Design review of an antibody Fv against an Acetobacter HTH araC/xylS-type domain-containing protein

Target sequence: MLRHAGMSERSFRRHFHGETGMTWQDWIAQARLFHAANLLAEGQRVTDVAADVGYASLSAFAKAFTNLMGISPVRFRDL

Starting Fv, numbered sequentially along each chain: VH: QVQLQQSGPELVRPGVSVKISCKGSGYTRKLRDMHWVKQSHAESLEWIGVIDLSNGETNYNQKFKDKATMTVDISSSTAYLELARLTSEDSAIYYCARSLGRNFPFLYWGQGTLVTVSS VL: DIVMTQTPKFLLVSAGDKVTITCKASQSIGFFLTWYQQKPGQSPKLLIYYVIYRAAGVPDRFTGSGYGTDFTFTISTVQAEDLAVYFCQQTYSYPFTFGGGTKVEIK

Co-folded model of the target and the binder:
């Protein structure tokens, strides 16, 4: 995770939300999914990408990716 | 491997127009956006705008709205940047670059096209 | 327009030194911050996107961090081939804007 200079994790997350308008978890989750889109564009396997960006199941990854991107990971890679 | 090949350097007089091409190889439909970037000197990169390669829709930096026209030939995967009424301030290297869409990084860059406007 | 203020403008360092470059956005850009490397005579090359993710083939010595408006790019042990101009860029909102660049030279 990103280093937060000298703050407790709770204080960092509160400060982060105040500065960005997003929870820390929401930001990490979105960044991971955008990263996944770049990996899929390089032609990597959907199952490998899901694991690389921290999803325990392919179905959870596919649901999150589709909610953000508007199409499934398989269709996105195969475009 | 996606590669972007731009047309060669242009040496032109003030007042004329120039049209630069950028052709992709290894194209995939997921690399939807083609961007144009001006580099006037080593420390000056300016985004000109973006064209959606699937439908030709454009979004211009307002600074370049009356200077630049972006078009695409979808069948050949070739994007064009036309620069009108050139002045010495238009002398620069012009790059094309591709991204997956809005908010994505510019993954692949062309080699650049040098435009020199001489008095 | 979102102004990206990049510092320092110039670094002269020895091989093995740590390089730190900062980029400050005039308003929050979320995680839509990218770092590019431009070696002499070449086009820009993607190094790091979404603050922390290295592009394919980019060595581990290149890292990014930050949030909100303040972002940092680091080369942990600079090597001779790292001589380049480095740019940050925001892709949060149009018009997309770049930092002013940092020229890194190795003595």
């Amino acid at each position: 995770m990103l280093r937060h200079a000298g703050m407790s994790e709770r204080s960092f997350r509160r400060h982060f939300h105040g500065e960005t308008g997003m929870t820390w978890q929401d930001w990490i989750a979105q960044a991971r999914l955008f990263h996944a889109a770049n990996l899929l564009a390089e032609g990597q396997r959907v199952t490998d990408v899901a694991a690389d960006v921290g999803y325990a199941s392919l179905s959870a990854f596919a649901k999150a990716f589709t909610n953000l991107m508007g199409i499934s990971p398989v269709r996105f890679r195969d475009l | 491997q996606v590669q972007l090949q731009q047309s060669g350097p242009e040496l032109v007089r003030p007042g004329v127009s120039v049209k630069i091409s950028c052709k992709g190889s290894g194209y995939t439909r997921k690399l939807r956006d083609m961007h144009w970037v001006k580099q006037s000197h080593a420390e000056s990169l300016e985004w000109i705008g973006v064209i959606d390669l699937s439908n030709g829709e454009t979004n211009y930096n307002q600074k370049f709205k009356d200077k630049a026209t972006m078009t695409v030939d979808i069948s050949s995967s070739t994007a064009y940047l036309e620069l009108a009424r050139l002045t010495s301030e238009d002398s620069a290297i012009y790059y094309c670059a591709r991204s997956l869409g809005r908010n994505f990084p510019f993954l692949y860059w062309g080699q650049g096209t040098l435009v020199t406007v001489s008095s | 327009d979102i102004v990206m203020t990049q510092t320092p403008k110039f670094l002269l360092v020895s091989a093995g030194d740590k390089v730190t470059i900062t980029c400050k956005a005039s308003q929050s850009i979320g995680f839509f911050l990218t770092w590019y490397q431009q070696k002499p005579g070449q086009s820009p090359k993607l190094l790091i996107y979404y603050v922390i993710y290295r592009a394919a083939g980019v060595p581990d010595r290149f890292t990014g961090s930050g949030y909100g408006t303040d972002f940092t790019f680091t080369i942990s042990t600079v090597q001779a081939e790292d001589l380049a101009v480095y740019f940050c860029q925001q892709t949060y909102s149009y018009p997309f804007t770049f930092g002013g660049g940092t020229k890194v030279e190795i003595k």

All structures and changes in binding described here were computed, and none was measured.

The first variant combined heavy-chain F104E with light-chain Y49F/Y53L. Heavy-chain Phe104 had packed against target Phe34, Ala37 and Met69. Both light-chain tyrosines had touched target His35, Tyr49 through a hydrogen bond, and they also reached target Asn38 and Ala31, respectively. The mutations rendered the binder far less potent in the prediction, and no reliable pose emerged. Placing a charge on a nonpolar patch was a plausible cause, though the lost hydroxyls may have contributed.

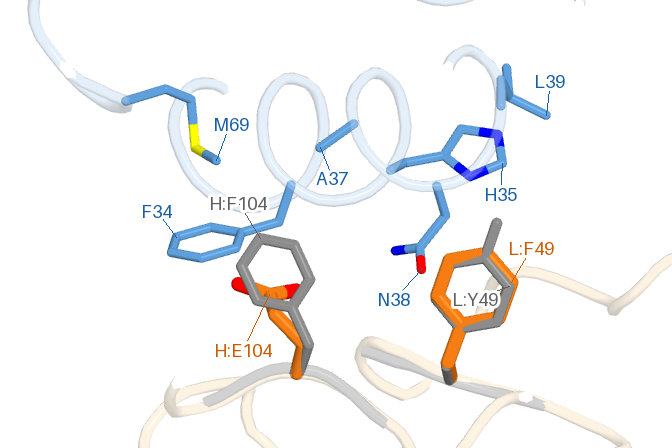
Heavy-chain F104E and light-chain Y49F overlaid on the parent pose near target Phe34, His35 and Met69, with old side chains gray, new ones orange and target residues blue. Here and below, any dashes link polar atoms that lie close in one sampled model; the description keeps to bonds found in a majority of the models.

Heavy-chain K30Y was tried with light-chain F31A/F32L. The lysine had lain against target Ala41, Phe76, Arg77 and Leu79 and hydrogen-bonded to the Arg77 backbone. Both phenylalanines had touched target Phe34, and light-chain Phe31 also covered target Trp27, Gln30 and Ala31. The parent sequence was predicted to be much the better binder. The variant could not be placed with confidence, perhaps because two separate anchors had been disturbed at once.

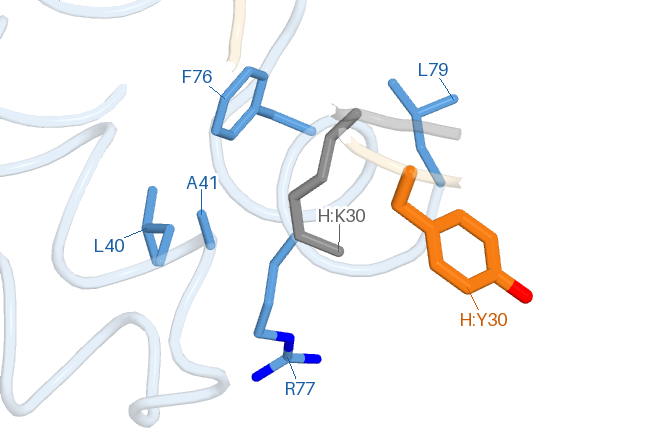
Heavy-chain K30Y overlaid on the parent pose beside target Ala41, Phe76, Arg77 and Leu79.

Next came heavy-chain R29Y/L107I with light-chain S28D. The arginine had rested on target Leu79, while the leucine only grazed target Asn38 and the serine target Glu19 and Thr20. The combination was unfavorable for predicted binding and left the pose uncertain. The new aspartate may have been repelled by target Glu19, but its effect was not separable from the others.

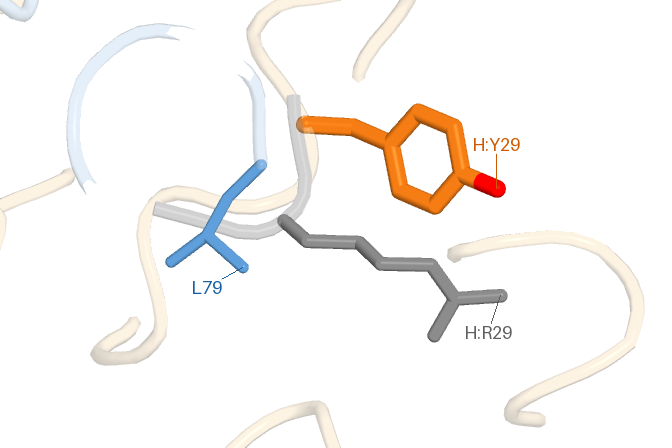
Heavy-chain R29Y overlaid on the parent pose next to target Leu79.

Heavy-chain F104L, on its own, replaced the CDR-H3 ring that sat on target Phe34, Ala37 and Met69. The computed result was a large setback, with no dependable pose. Since leucine is also hydrophobic, the site probably needed the size or flat aromatic face of phenylalanine.

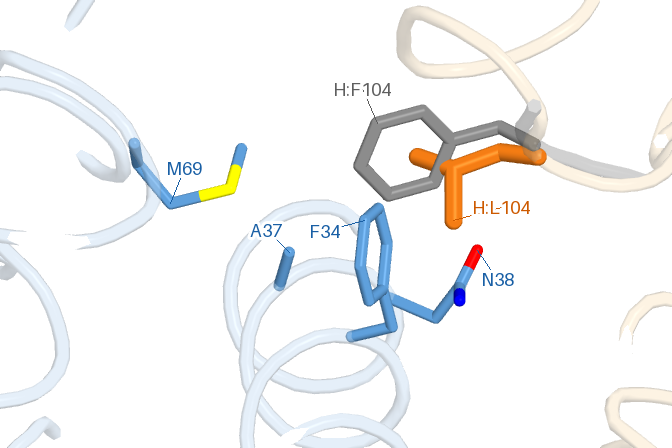
Heavy-chain F104L overlaid on the parent pose among target Phe34, Ala37, Asn38 and Met69.

Light-chain G30Y/F31M changed a glycine that skimmed target Trp27 and the phenylalanine spanning target Trp27, Gln30, Ala31 and Phe34. Once the pair was introduced, the modelled interaction weakened. No convincing arrangement was found. Flexible methionine may have been a poor substitute for a ring between two target aromatics, or tyrosine may have crowded the loop.

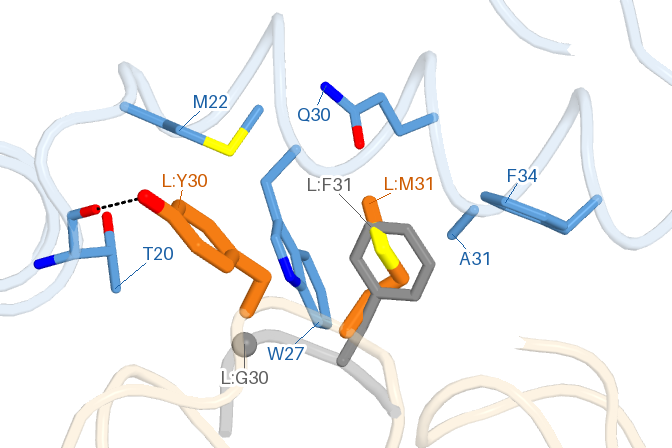
Light-chain G30Y/F31M near target Trp27, Gln30, Ala31 and Phe34.

Light-chain G30L/Y49N altered the same glycine beside target Trp27, along with the framework tyrosine that hydrogen-bonded to target His35 and packed on His35 and Asn38. This variant was expected to associate about as readily as the parent sequence and was not kept. The leucine settled on target Trp27, and the asparagine preserved the hydrogen bond but not the ring's packing. Small gains elsewhere, including heavy-chain Pro105 against target Asn38, may have helped offset that loss.

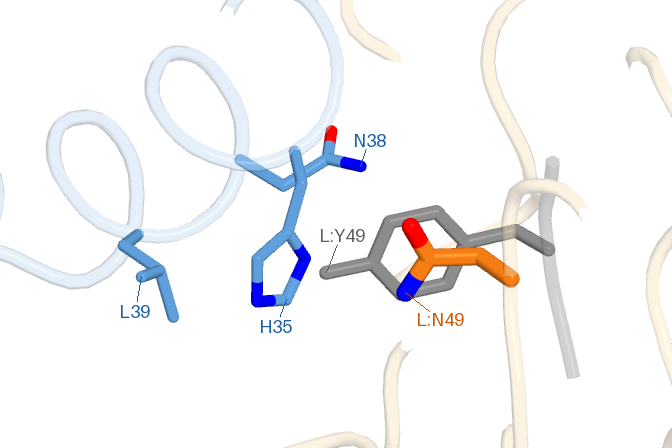
Light-chain Y49N beside target His35, Asn38 and Leu39.

Heavy-chain P105L was combined with light-chain S28H/Y50L. The proline had been at the fringe of target Asn38 and the serine at that of target Glu19 and Thr20, whereas the tyrosine packed on target Phe34 and His35. These mutations left the binder much less potent by prediction, without a trustworthy pose. Removing the proline might have loosened CDR-H3 right beside heavy-chain Phe104, although any of the three could have been responsible.

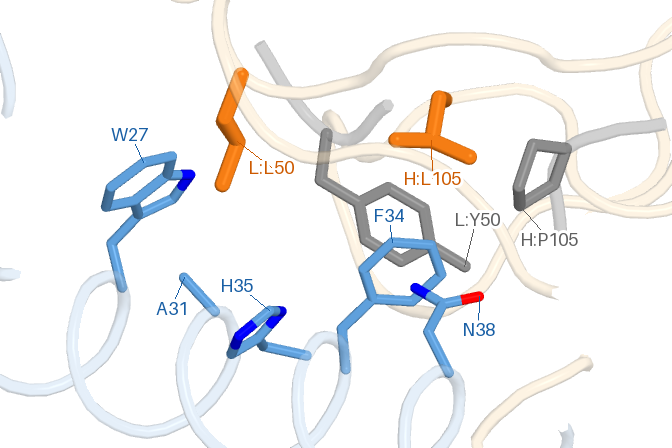
Heavy-chain P105L and light-chain Y50L near target Phe34, His35 and Asn38.

Heavy-chain K30T/N55S was paired with light-chain F32L. The lysine had reached target Ala41, Phe76, Arg77 and Leu79, the asparagine had no consistent contact, and the phenylalanine had touched target Phe34. The parent sequence remained the better predicted binder, and the variant's placement was unresolved. Threonine was probably too short to reach the target Arg77 backbone, and leucine may have covered target Phe34 less well.

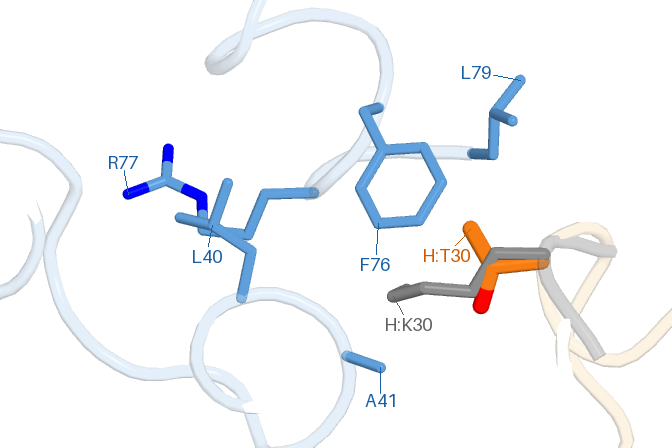
Heavy-chain K30T overlaid on the parent pose beside target Ala41, Phe76, Arg77 and Leu79.

Light-chain G30N/Y50V replaced the glycine at the edge of target Trp27 and the tyrosine on target Phe34 and His35. The pair was highly favorable for predicted binding and became the parent sequence. The asparagine hydrogen-bonded to target Trp27, and the valine packed on target Ala31. Heavy-chain Lys30 added a hydrogen bond to the target Leu79 backbone, while light-chain Tyr67 lost its packing on target His15. The compact valine may have let the helix seat better, but neither mutation was tested alone.

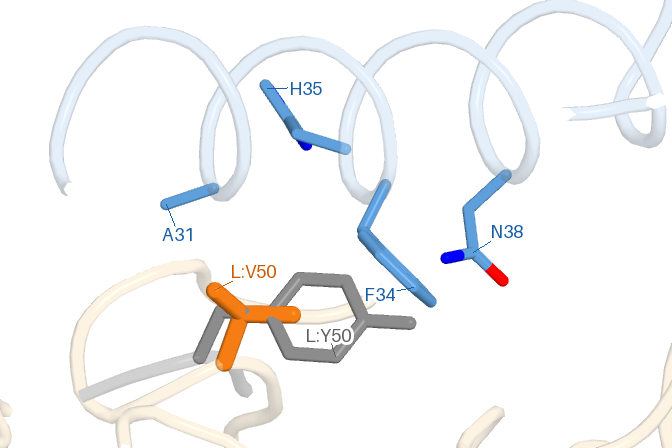
Light-chain Y50V facing target Ala31, Phe34, His35 and Asn38.

Heavy-chain K30R/F104Y was then tried with light-chain F32Q. The lysine had bonded to the backbone of target Arg77 and Leu79, and both phenylalanines had packed on target Phe34. In sum, the prediction was a severe setback. The arginine bonded to the backbone of target Ala41 and Arg77, and the tyrosine kept its predecessor's contacts. The glutamine, however, scarcely reached target Phe34, and light-chain Asn30 lost its bond to target Trp27. Added polarity around target Phe34 was one likely cost.

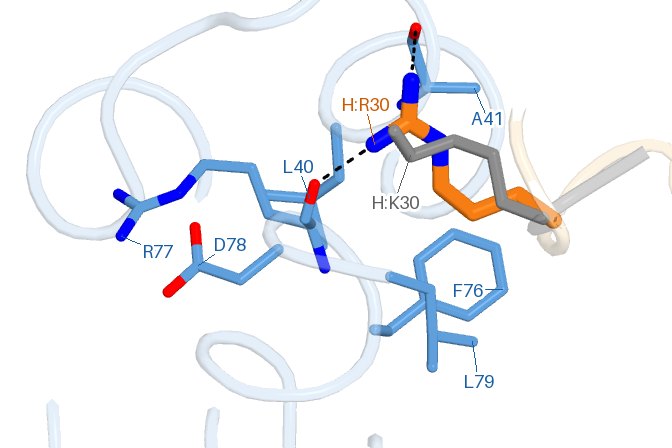
Heavy-chain K30R beside target Ala41, Phe76, Arg77 and Leu79.

Heavy-chain N55D, at a position with no lasting contact, accompanied light-chain N30D/V50Y, which changed the residues on target Trp27 and Ala31. With these in place, the computed interaction weakened sharply. The light-chain aspartate only brushed target Thr20 and Trp27, and the restored tyrosine returned to target Phe34 and His35. Heavy-chain Asn103 came off target Phe34, consistent with the bulky ring interfering with CDR-H3, though the new charges could also have mattered.

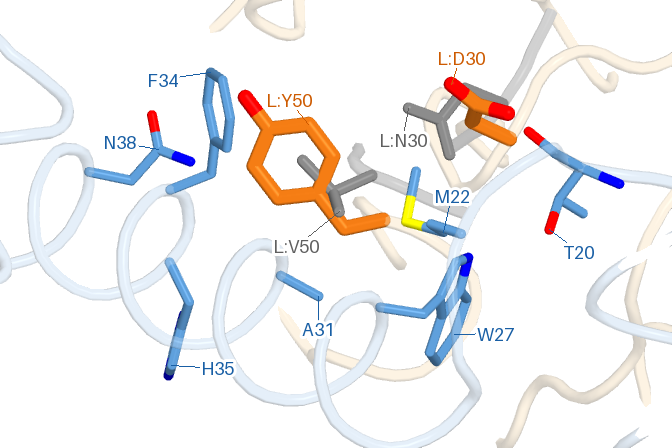
Light-chain N30D/V50Y near target Trp27, Ala31, Phe34 and His35.

Heavy-chain L107V with light-chain N30D shortened the leucine bordering target Asn38 and replaced the asparagine bonded to target Trp27. The variant was predicted to associate less readily than the parent sequence. The valine remained marginal, and the aspartate again made no hydrogen bond, so its charge may have been poorly compensated there. The milder decline suggested that V50Y or N55D had added to the preceding loss.

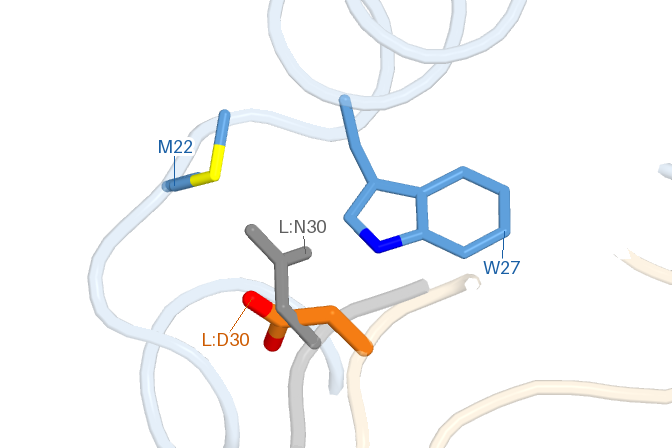
Light-chain N30D beside target Met22 and Trp27.

Light-chain N30Q lengthened the amide that hydrogen-bonded to target Trp27. It made the binder neither clearly more nor less potent in the model, and the parent sequence was retained. The glutamine only grazed target Met22 and Trp27, while light-chain Tyr67 gained packing on that tryptophan. The hydrogen bond therefore appeared dispensable, or at least replaceable.

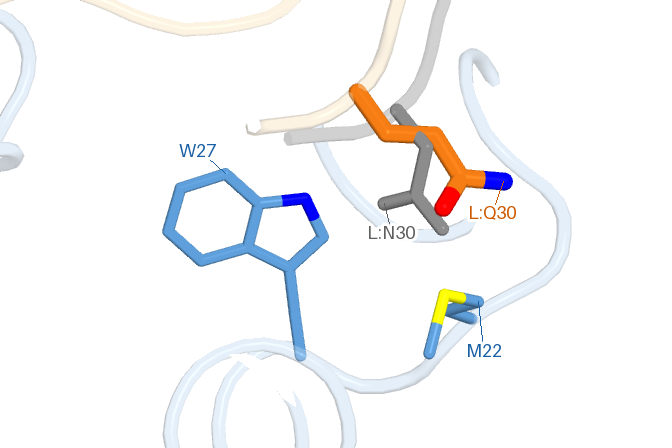
Light-chain N30Q beside target Met22 and Trp27.

Heavy-chain F104Y/P105L and light-chain Y53E changed the ring on target Phe34, Ala37 and Met69, the proline near target Asn38 and the tyrosine on target His35. The parent sequence was predicted to bind far better, and the variant had no well-defined pose. A buried hydroxyl, a loosened loop and lost histidine packing were all possible explanations.

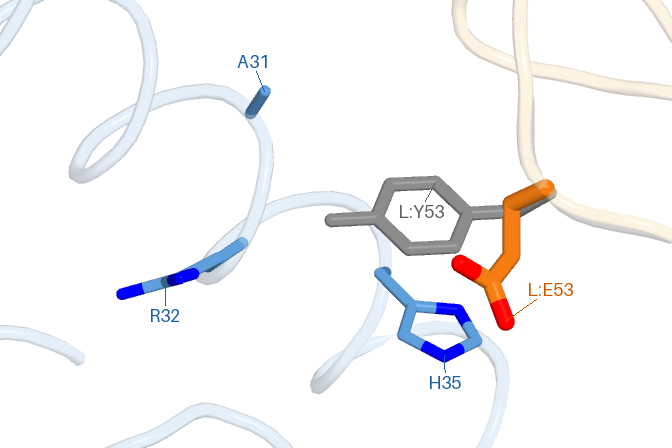
Light-chain Y53E overlaid on the parent pose near target Ala31, Arg32 and His35.

Heavy-chain F104L/L107Y exchanged the same phenylalanine and the leucine that hardly touched target Asn38. The pair was strongly unfavorable for modelled binding. The new leucine contacted target Phe34, Ala37 and Phe76, and the tyrosine lay on target Asn38 and Glu42. Heavy-chain Lys30, however, lost both backbone hydrogen bonds and its contact with target Ala41. The tyrosine evidently did not rescue F104L, and the reshaped loop may have displaced the neighboring anchor.

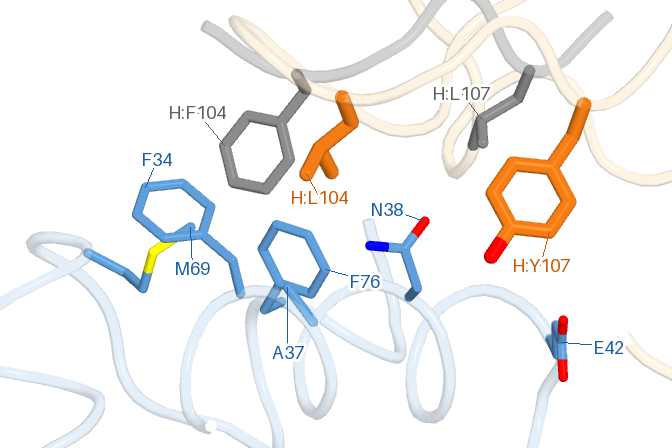
Heavy-chain F104L/L107Y among target Phe34, Ala37, Asn38, Glu42 and Phe76.

Light-chain S28L replaced a serine that by then had no steady contact with the target. The predicted result was an improvement, and this became the parent sequence. The leucine packed on target Thr20, while light-chain Val51 gained contact with target Trp27 and light-chain Tyr67 regained target His15. A longer nonpolar side chain seemed to extend the edge of the interface by reaching the threonine.

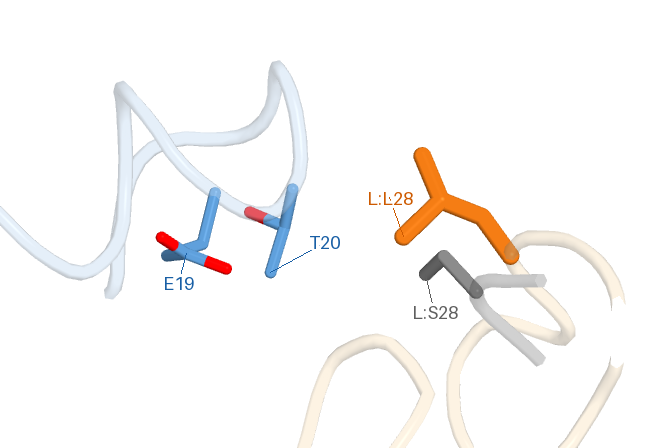
Light-chain S28L next to target Glu19 and Thr20.

Heavy-chain L100Y/L107R was combined with light-chain I52K. Heavy-chain Leu100 had packed on target Ala37, Asn38, Ala41 and Phe76, heavy-chain Leu107 had skirted target Asn38, and the isoleucine had no regular contact. The predicted interaction strengthened, and all three mutations were carried forward. The tyrosine lay on target Ala41 and Glu42, the arginine formed a hydrogen bond to target Asn38 and a salt bridge with Glu42, and the lysine made no steady contact. Heavy-chain Phe104 traded target Met69 for Asn38 and Phe76, light-chain Val50 gained target Phe34, and light-chain Tyr67 let go of target His15. The charge pairing was an attractive explanation, but it was not isolated.

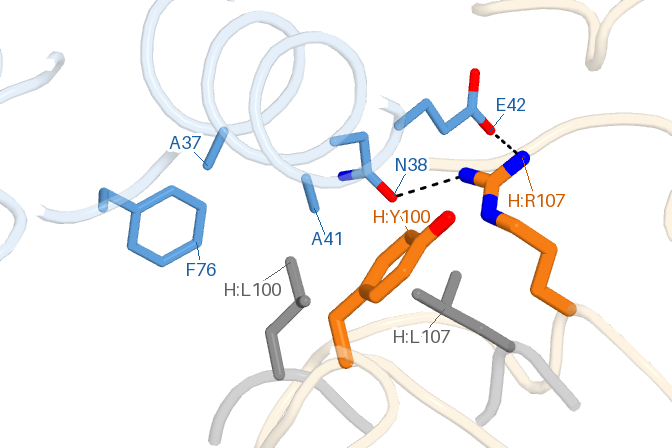
Heavy-chain L100Y/L107R near target Asn38, Ala41, Glu42 and Phe76.

Heavy-chain F104P removed the ring now resting on target Phe34, Ala37, Asn38 and Phe76. The variant was expected to associate far less readily than the parent sequence. Proline made no stable contact, and heavy-chain Lys30 lost its bond to the target Arg77 backbone. Heavy-chain Arg102 moved onto target Phe34 and heavy-chain Tyr100 onto target Phe76 and Leu79, but they apparently could not replace the ring.

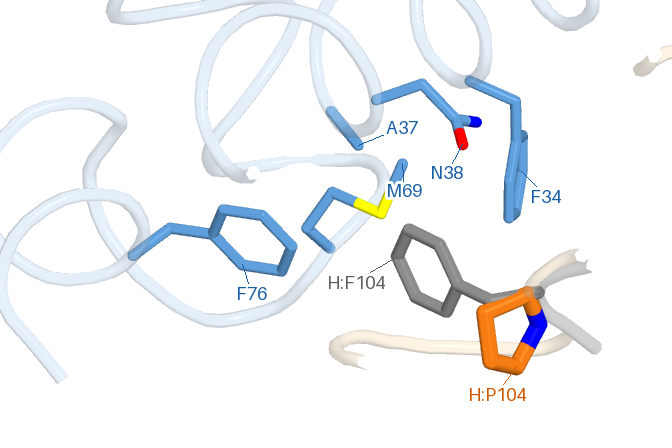
Heavy-chain F104P facing target Phe34, Ala37, Asn38 and Phe76.

The best design carried heavy-chain L100Y/L107R and light-chain S28L/G30N/Y50V/I52K. It had a confidently modelled interface and was predicted to bind far better than the starting Fv.

Final sequence: VH: QVQLQQSGPELVRPGVSVKISCKGSGYTRKLRDMHWVKQSHAESLEWIGVIDLSNGETNYNQKFKDKATMTVDISSSTAYLELARLTSEDSAIYYCARSYGRNFPFRYWGQGTLVTVSS VL: DIVMTQTPKFLLVSAGDKVTITCKASQLINFFLTWYQQKPGQSPKLLIYVVKYRAAGVPDRFTGSGYGTDFTFTISTVQAEDLAVYFCQQTYSYPFTFGGGTKVEIK

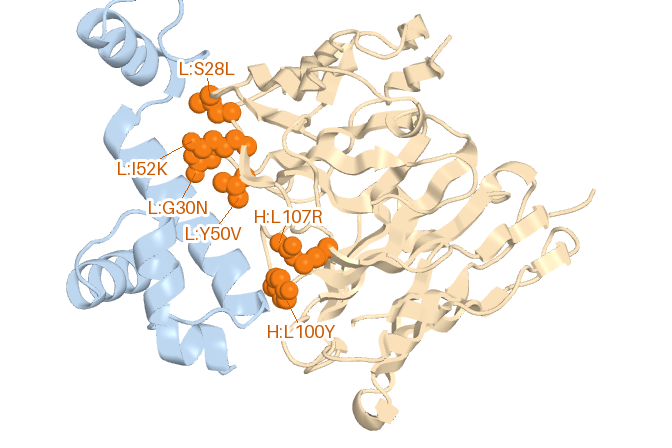
The whole final complex, with the target pale blue, the binder pale orange and side chains that differ from the start as orange spheres.

Overall, the predictions favored aromatic cover around target Phe34. The clearest requirement was phenylalanine at heavy-chain 104, where leucine and proline each failed alone, and tyrosine and glutamate appeared only in losing combinations. Light-chain Phe31 and Phe32 and heavy-chain Lys30, with its bond to the target Arg77 backbone, also looked worth keeping, although they were only changed alongside other residues.

Around that core, the predictions favored leucine at light-chain 28 against target Thr20. With less certain individual credit, they favored a compact valine at light-chain 50, a neutral amide at light-chain 30, and heavy-chain Tyr100 and Arg107 facing target Glu42. Target His35 was served by the ring of light-chain Tyr53 and a hydrogen bond from light-chain 49. The changes to avoid were loss of the central rings and, more tentatively, aspartate at light-chain 28 or 30, a return to tyrosine at light-chain 50, and leucine in place of heavy-chain Pro105.